This site on a DUF551 domain-containing protein from Hyphomicrobiales posed a problem of mixed chemistry. Tryptophans, methionines and other nonpolar groups lay among acidic and amide side chains, so a binder had to cover greasy surface while accommodating the polar groups beside it. The binder here was a nanobody. All structures and binding effects below came from computation and are best read as plausible estimates, since none was measured.

Target sequence: MSDVGMITTVTDACVFVRQWFGWADELAGGPITAPFEVPDAIKCVNRQLGKLWLPNHDLPEPEVDLFSVQDRLVSPHCFEQDADGVVAAIWENQYVWGCGFKPSTGSQLWVSGDWPDAQSDMGAWRPTPDRVDTPIIFVLLANMMWASEMSEMDDADKRPTGIDRPLWRVGPWHGFDGFWINDARDIIRMQGLGWGLTAWRT

Starting nanobody: QVQLQESGGGLVQAGGSLRLSCAASGNIDTPYLMGWYRQAPGKEREFVAAITINLKIYYADSVKGRFTISRDNAKNTVYLQMNSLKPEDTAVYYCASDMAYYWGQGTQVTVSS

Computed backbone of the complex, before any changes:
């Protein structure tokens, strides 16, 4: 097993989320009609899961609010450029920080608000050396866990035995250090400083 | 930006009850997760209980059956009803929002034997 975990791409994350909820088919969204280039990561989410952004009565069971149960992954059908040419793609649950992209810089991550390395007013965007893919994977996996019917919370140092395989690894990021999975791939753990959430499939 | 203010702590005899409250202000939207942690002297802070905006509830094993968490989303307020209190429950109780992004200043609960 790689130290980087089972998930290394946005596609991997989307496929894992579909498998977690028992959704066999791609849940394709409608065409992205934004008048600007959209990063490949967002096109991937739209192809794999984008039906969940649409008002649609044919949604798969279980129905979950994957894109906004906690932090919000903005629908590409609602994308707007601001005065600086930045498009918001993610808003933190309380709008303390945001993630976005500028079409002219491709997949480069732009950030706004309070971050460990800098603070700014919301809507004051700055580029980073990271890719927009990273926070997209985070929100997909975190929201998958918050949307899971079966879960428990405890202290971070009480991670249950046997949930030791890396699912997705990221360095310290807003008090979070990764996602872990058991061998049977039916129990997942996320943890930050002082807390842990464990979720399992039913 | 989010401010959390606890109240309701105090001194109580073993077997007694207390009700803690925590009001959030300065939030743009209703907080997804609100919860309680506690820290006894000389110990690390530990998880007690949490409740989501959709009223899904989590408890530490040590308080299950004795403590009840609830929330009023319209008031952005979370409550902790603590029954059958034990001396081991003595601690400063902290309100936290959104997985500990925001913390209150804490309220002291002292359980005498």

Residues are numbered sequentially along each chain, without an antibody numbering scheme. In the starting model, CDR1 met the target loop around Gln94 and reached Trp146. CDR2 and framework Phe47 lay along the target strand around Met153, while CDR3 touched the target's Val96, His174 and Trp195. Each trial made replacements in the current lead, initially this design, and was judged against it.

With Asn27→Tyr + Tyr32→Ile in CDR1, the predicted verdict for binding was impairment. The binder's Tyr32 had rested against target Val69, Gln70 and Trp146, with a backbone hydrogen bond to Asn93. Isoleucine touched only Gln70 and Asn93, and that bond disappeared. Tyr27 made fuller contact with target Gln94 than asparagine had, but the binder's Leu33 lost target Met153. The short, branched isoleucine probably could not span the surface a ring had covered, though the two replacements were not separated.

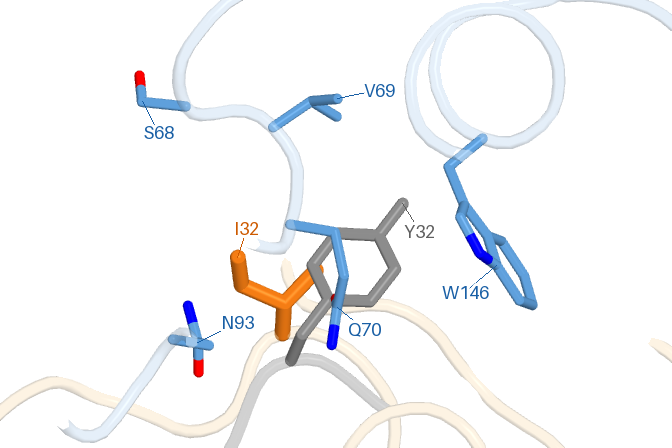
Tyr32→Ile near target Val69, Gln70, Asn93 and Trp146, with the old side chain gray, the new one orange and target residues blue. Throughout, dashed lines are the polar contacts of just the one model drawn; only those that persist from model to model count as bonds in the text.

Tyr32→Phe alone likely favored complex formation, and the variant became the current lead. The ring still met target Val69, Gln70 and Trp146, although the backbone bond to Asn93 was absent from this model. Elsewhere, the binder's Asp98 no longer sat close to the like-charged target Glu92. That relief may have helped, as the contacts at position 32 itself offered no clear explanation.

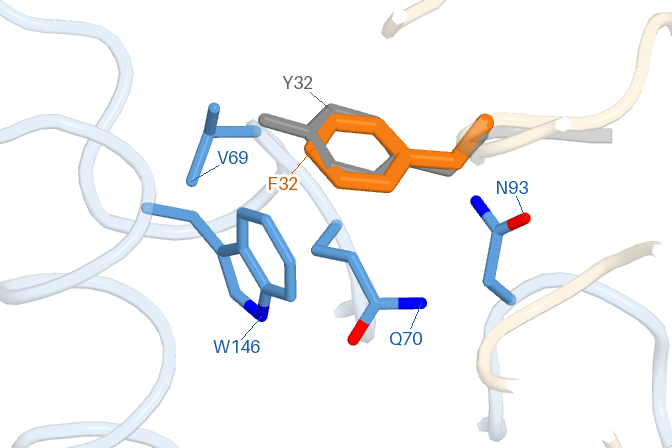
Tyr32→Phe beside target Val69, Gln70, Asn93 and Trp146.

As long as Tyr58→Asp was included, the binder was predicted to fall far short of the current lead. This CDR2 tyrosine had lain against target Ser151, Glu152, Met153 and Leu197 and hydrogen-bonded to Ser151. With aspartate, no reliable bound arrangement emerged. A plausible reading was that it removed a broad nonpolar face and brought negative charge to an already acidic strand. The variant was dropped.

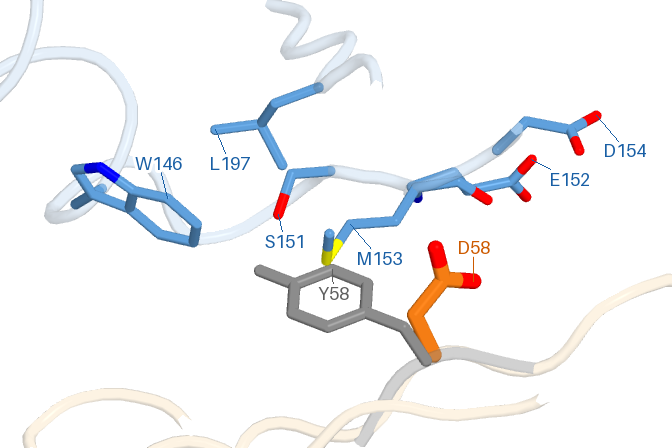
Tyr58→Asp laid onto the earlier design's pose, with target Trp146, Ser151, Glu152, Met153, Asp154 and Leu197.

Thr30→Val + Tyr58→Glu rendered the modelled binder far less sticky toward the target. Thr30, in CDR1, had only grazed target Gln94 in the current lead, whereas Tyr58 had extensive contact around target Met153. Again the complex could not be placed with confidence. Glutamate presumably shared aspartate's drawbacks despite its longer reach, but a contribution from Val30 could not be excluded.

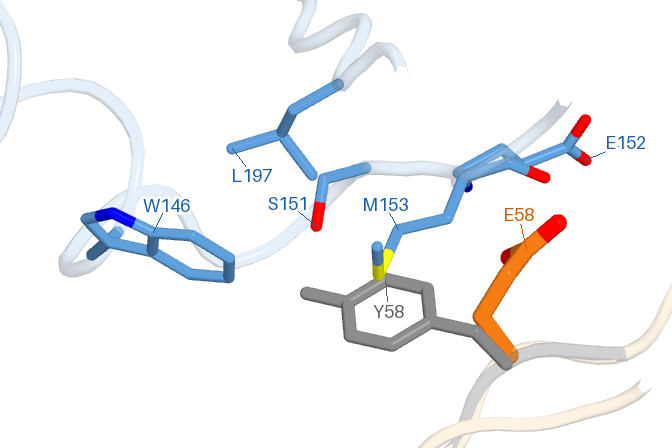
Tyr58→Glu superimposed on the earlier design's pose, near target Trp146, Ser151, Glu152, Met153 and Leu197.

Following Phe32→Leu + Tyr59→Ser, computed binding was reduced. Leucine kept target Gln70 but lost Val69 and Trp146, much as isoleucine had. In CDR2, serine gave up Tyr59's marginal contact with target Met153. New contacts elsewhere, including the binder's Tyr37 with target Trp195, did not make up the difference. The pattern suggested that position 32 needed an aromatic ring, although both aliphatic residues had been tested with a second replacement.

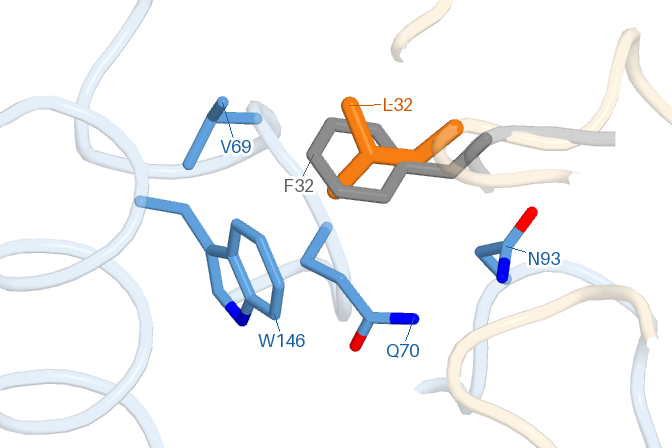
Phe32→Leu with target Val69, Gln70, Asn93 and Trp146.

When the binder carried Asn27→Val + Ile28→Lys, its predicted affinity rose, and this pair entered the current lead. Asn27 had made no consistent contact, and Ile28 had only brushed target Gln94. Val27 now touched Gln94 lightly, while Lys28 lay against target Tyr95 and bonded to Gln94 through the backbone. The binder's Asp98 also gained a hydrogen bond to Gln94. Lysine's long hydrocarbon stem can suit an aromatic neighbour, and CDR1 seemed better seated, but neither replacement could be credited alone.

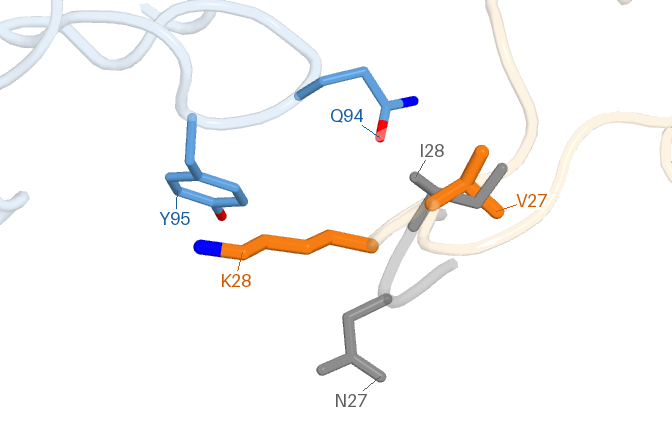
Asn27→Val + Ile28→Lys beside target Gln94 and Tyr95.

Once Asp29→Thr + Pro31→Glu was introduced into CDR1, the computed verdict was severe impairment. Asp29 had formed a salt bridge with target Arg72 and a backbone hydrogen bond to Gln94, which Pro31 had just skimmed. The variant yielded no trustworthy complex. Threonine could not supply the charge for the salt bridge, and removing proline may have loosened the loop, so either could have been responsible.

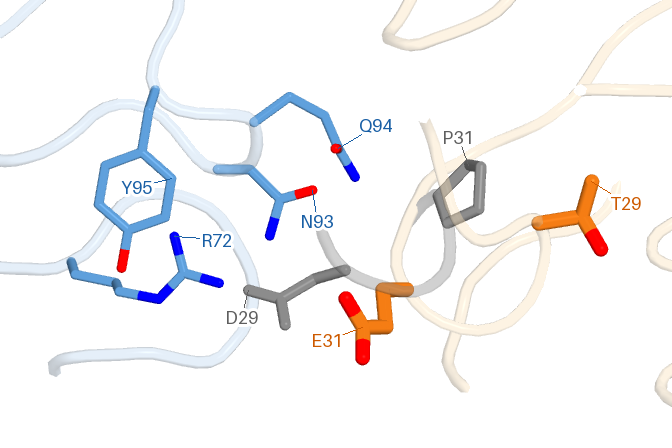
Asp29→Thr + Pro31→Glu laid onto the earlier design's pose, with target Arg72, Asn93, Gln94 and Tyr95.

Val27→Ile + Tyr58→Val likely disfavored complex formation by a wide margin. Position 27 remained in slight contact with target Gln94, but the nanobody shifted on the target. Val58 met target Met153, Asp154 and Trp195, abandoning the tyrosine's contacts with Trp146, Ser151, Glu152 and Leu197. The binder's Leu33 also left Trp146, and its Phe47 left Met153. Since valine is uncharged, this suggested that losing the large ring was damaging even without added charge.

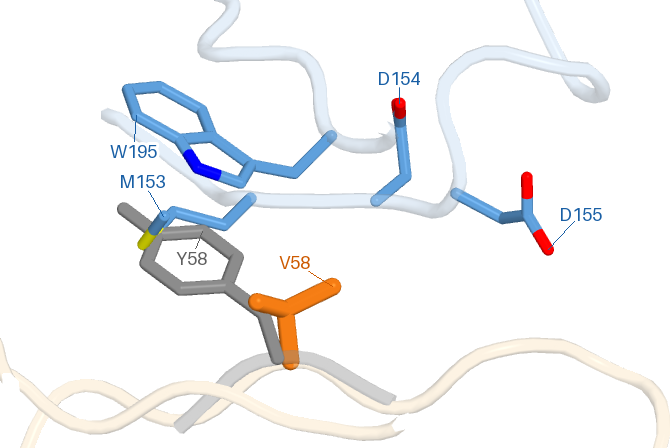
Tyr58→Val near target Met153, Asp154, Asp155 and Trp195, with the old binder laid onto the new pose.

With Tyr102→Trp in CDR3, the binder was expected to track the current lead closely. The larger ring preserved the contact with target Val96 and added Gln94, while the binder's Asp98 lost its hydrogen bond to Gln94. The gain and loss may have cancelled, and tyrosine was retained.

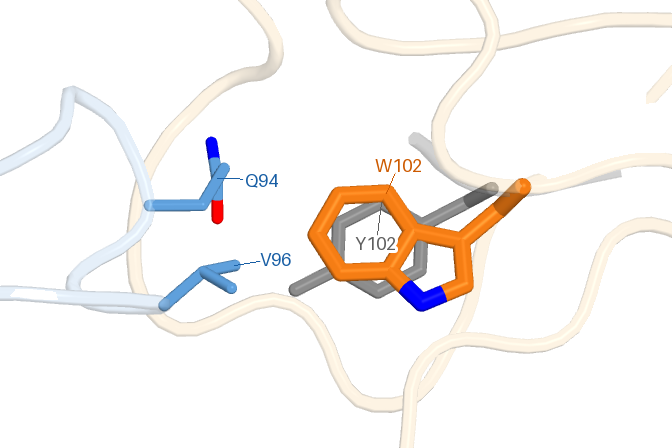
Tyr102→Trp beside target Gln94 and Val96.

Asp98→Gly, also in CDR3, made the binder stickier toward the target in the prediction and was carried forward. Aspartate had pressed against target Gln94 and hydrogen-bonded to it, whereas glycine hardly reached it. The binder's Pro31 now settled against Gln94, and Lys28 lost its backbone bond there. These contacts did not readily explain the gain. Glycine may have eased crowding or avoided the cost of partly burying a carboxylate.

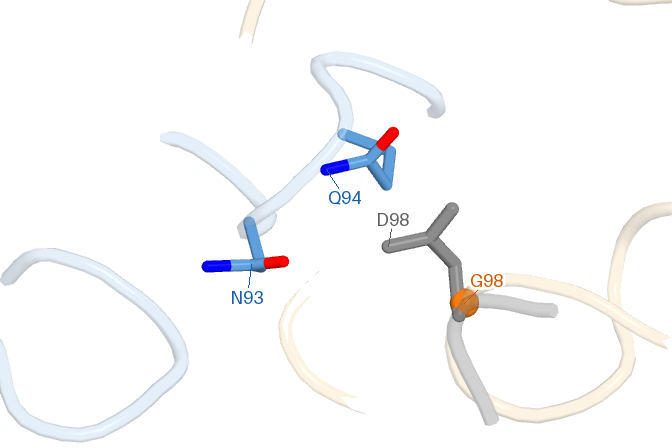
Asp98→Gly near target Asn93 and Gln94.

Following the reversion Phe32→Tyr, predicted binding was essentially unaltered. Both rings met target Val69, Gln70 and Trp146, and both residues made the backbone bond to Asn93. Phenylalanine stayed, but its earlier advantage apparently depended on context, perhaps on Asp98, which was now gone. The hydroxyl itself seemed to matter little.

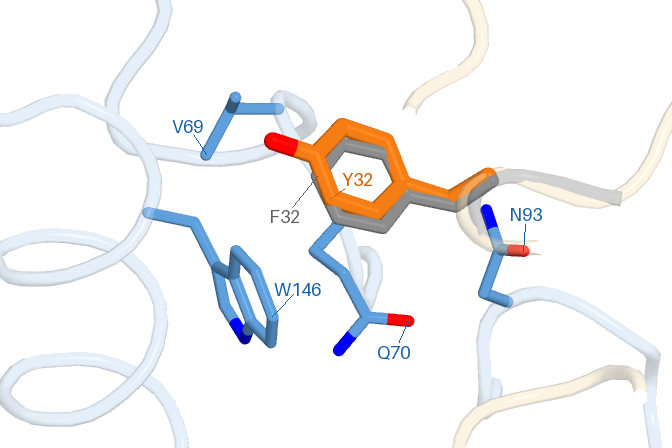
Phe32→Tyr with target Val69, Gln70, Asn93 and Trp146.

With Pro31→Gln + Tyr101→Leu on board, the binder's computed affinity fell sharply. Tyr101, in CDR3, had been nestled among target Glu92, Val96, His174 and Leu193, with a hydrogen bond to Trp97. Leucine kept only a faint contact with Leu193. Gln31 hydrogen-bonded to target Gln94, but the binder's Asp29 lost its bonds to Arg72 and Gln94, and Lys28 left Tyr95. A new salt bridge from binder Lys64 to target Glu152 did not compensate. Both loops lost contacts, so the cause could not be assigned to one replacement.

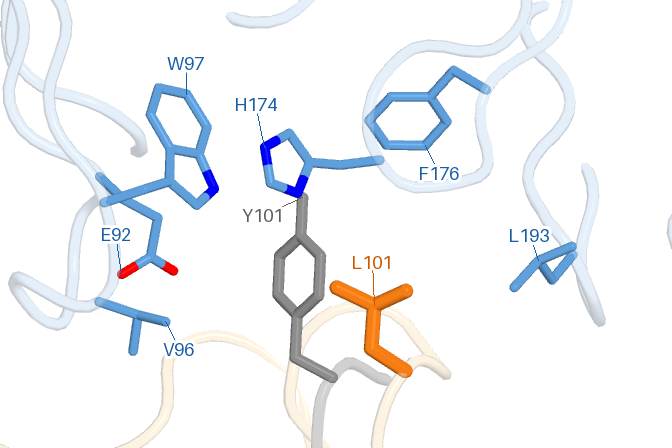
Tyr101→Leu among target Glu92, Val96, Trp97, His174, Phe176 and Leu193.

For Tyr58→Phe, the modelled verdict was no appreciable change, and tyrosine remained. Phenylalanine covered the same target residues, Trp146, Ser151, Glu152, Met153 and Leu197, without the hydrogen bond to Ser151. The binder's Thr30 also lost a backbone bond to target Gln94. Taken with the aspartate, glutamate and valine variants, this pointed to the ring as the important feature and the hydroxyl as dispensable.

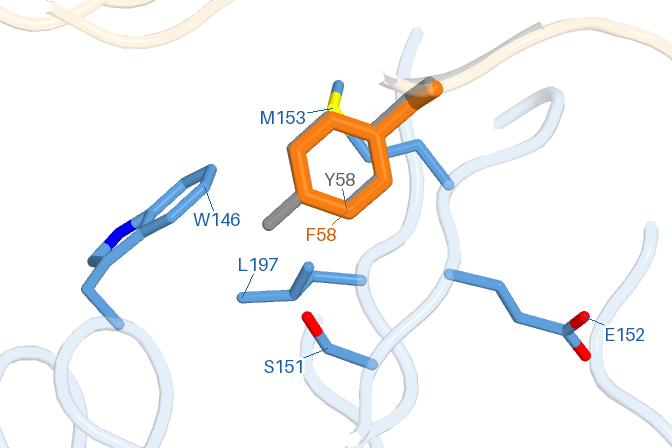
Tyr58→Phe against target Trp146, Ser151, Glu152, Met153 and Leu197.

Leu33→Asp in CDR1 likely disfavored complex formation and was not kept. Leucine had touched both target Trp146 and Met153, and aspartate traded these for a hydrogen bond to Gln70. The neighbouring binder residues Phe32 and Pro31 also lost target Val69 and Gln94, respectively. Despite some new contacts elsewhere, a polar bond was apparently poor payment for placing a charge beside this nonpolar patch.

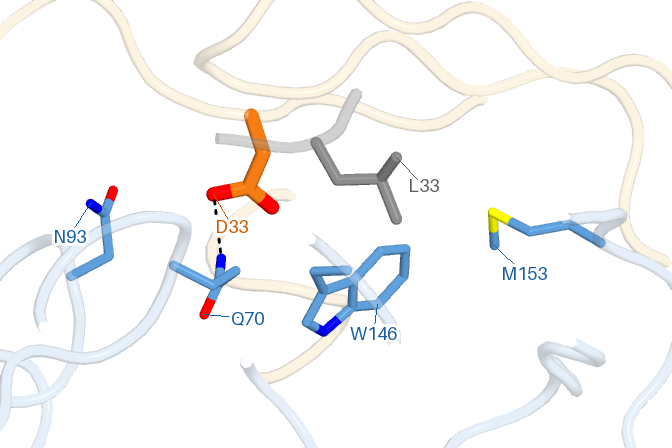
Leu33→Asp near target Gln70, Asn93, Trp146 and Met153.

As long as Ala50→Ile + Met99→Ile was present, the binder was predicted to underperform the current lead badly. In CDR2, Ile50 kept alanine's contact with target Met153 and added Trp195. In CDR3, Met99 had reached target Gln70, Trp146 and Trp195, with a backbone hydrogen bond to Trp195. Ile99 touched Phe176 and Trp195 but lost the rest, and the binder's Asp29 and Thr30 lost their backbone bonds to target Gln94. Extra bulk at 50, branching at 99, or both may have upset the fit.

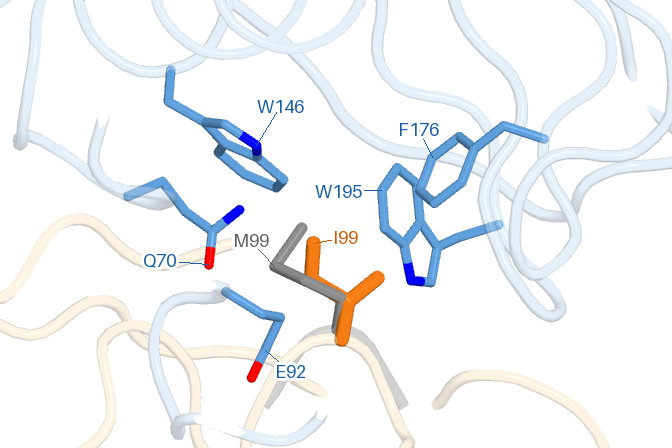
Met99→Ile with target Gln70, Glu92, Trp146, Phe176 and Trp195.

The best design overall carried Asn27→Val + Ile28→Lys + Tyr32→Phe + Asp98→Gly. It was predicted to bind far better than the starting nanobody, with a confidently modelled interface.

Final nanobody: QVQLQESGGGLVQAGGSLRLSCAASGVKDTPFLMGWYRQAPGKEREFVAAITINLKIYYADSVKGRFTISRDNAKNTVYLQMNSLKPEDTAVYYCASGMAYYWGQGTQVTVSS

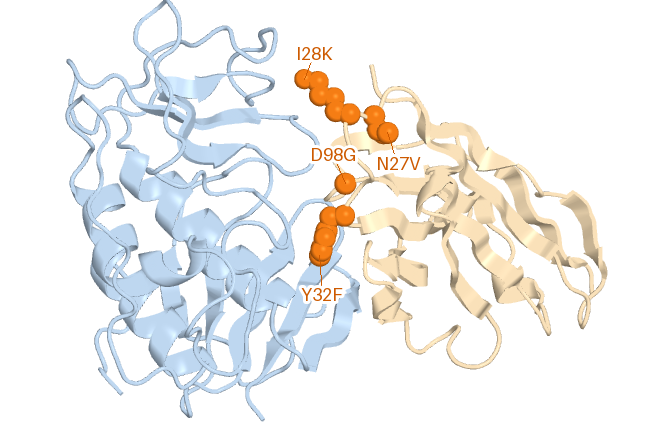
The whole final complex, with the target pale blue, the binder pale orange and side chains that differ from the start as orange spheres.

For this target, the predictions favored a nonpolar core around its Trp146, Met153 and Trp195. That meant an aromatic ring, either phenylalanine or tyrosine, at binder positions 32 and 58, and leucine at 33. Paired trials also supported keeping a small Ala50, a flexible Met99, and Tyr101 with its hydrogen bond to target Trp97. Along the target's Gln94 loop, the favored binder residues were Val27 with Lys28, Asp29 paired to target Arg72, Pro31, and glycine over aspartate at 98, while 102 accepted tyrosine or tryptophan. Binder Phe47 and Lys56 contacted the strand around target Met153 but were never varied. The predictions argued against acidic side chains at binder positions 33 and 58, and against exchanging the interface rings for smaller aliphatic groups.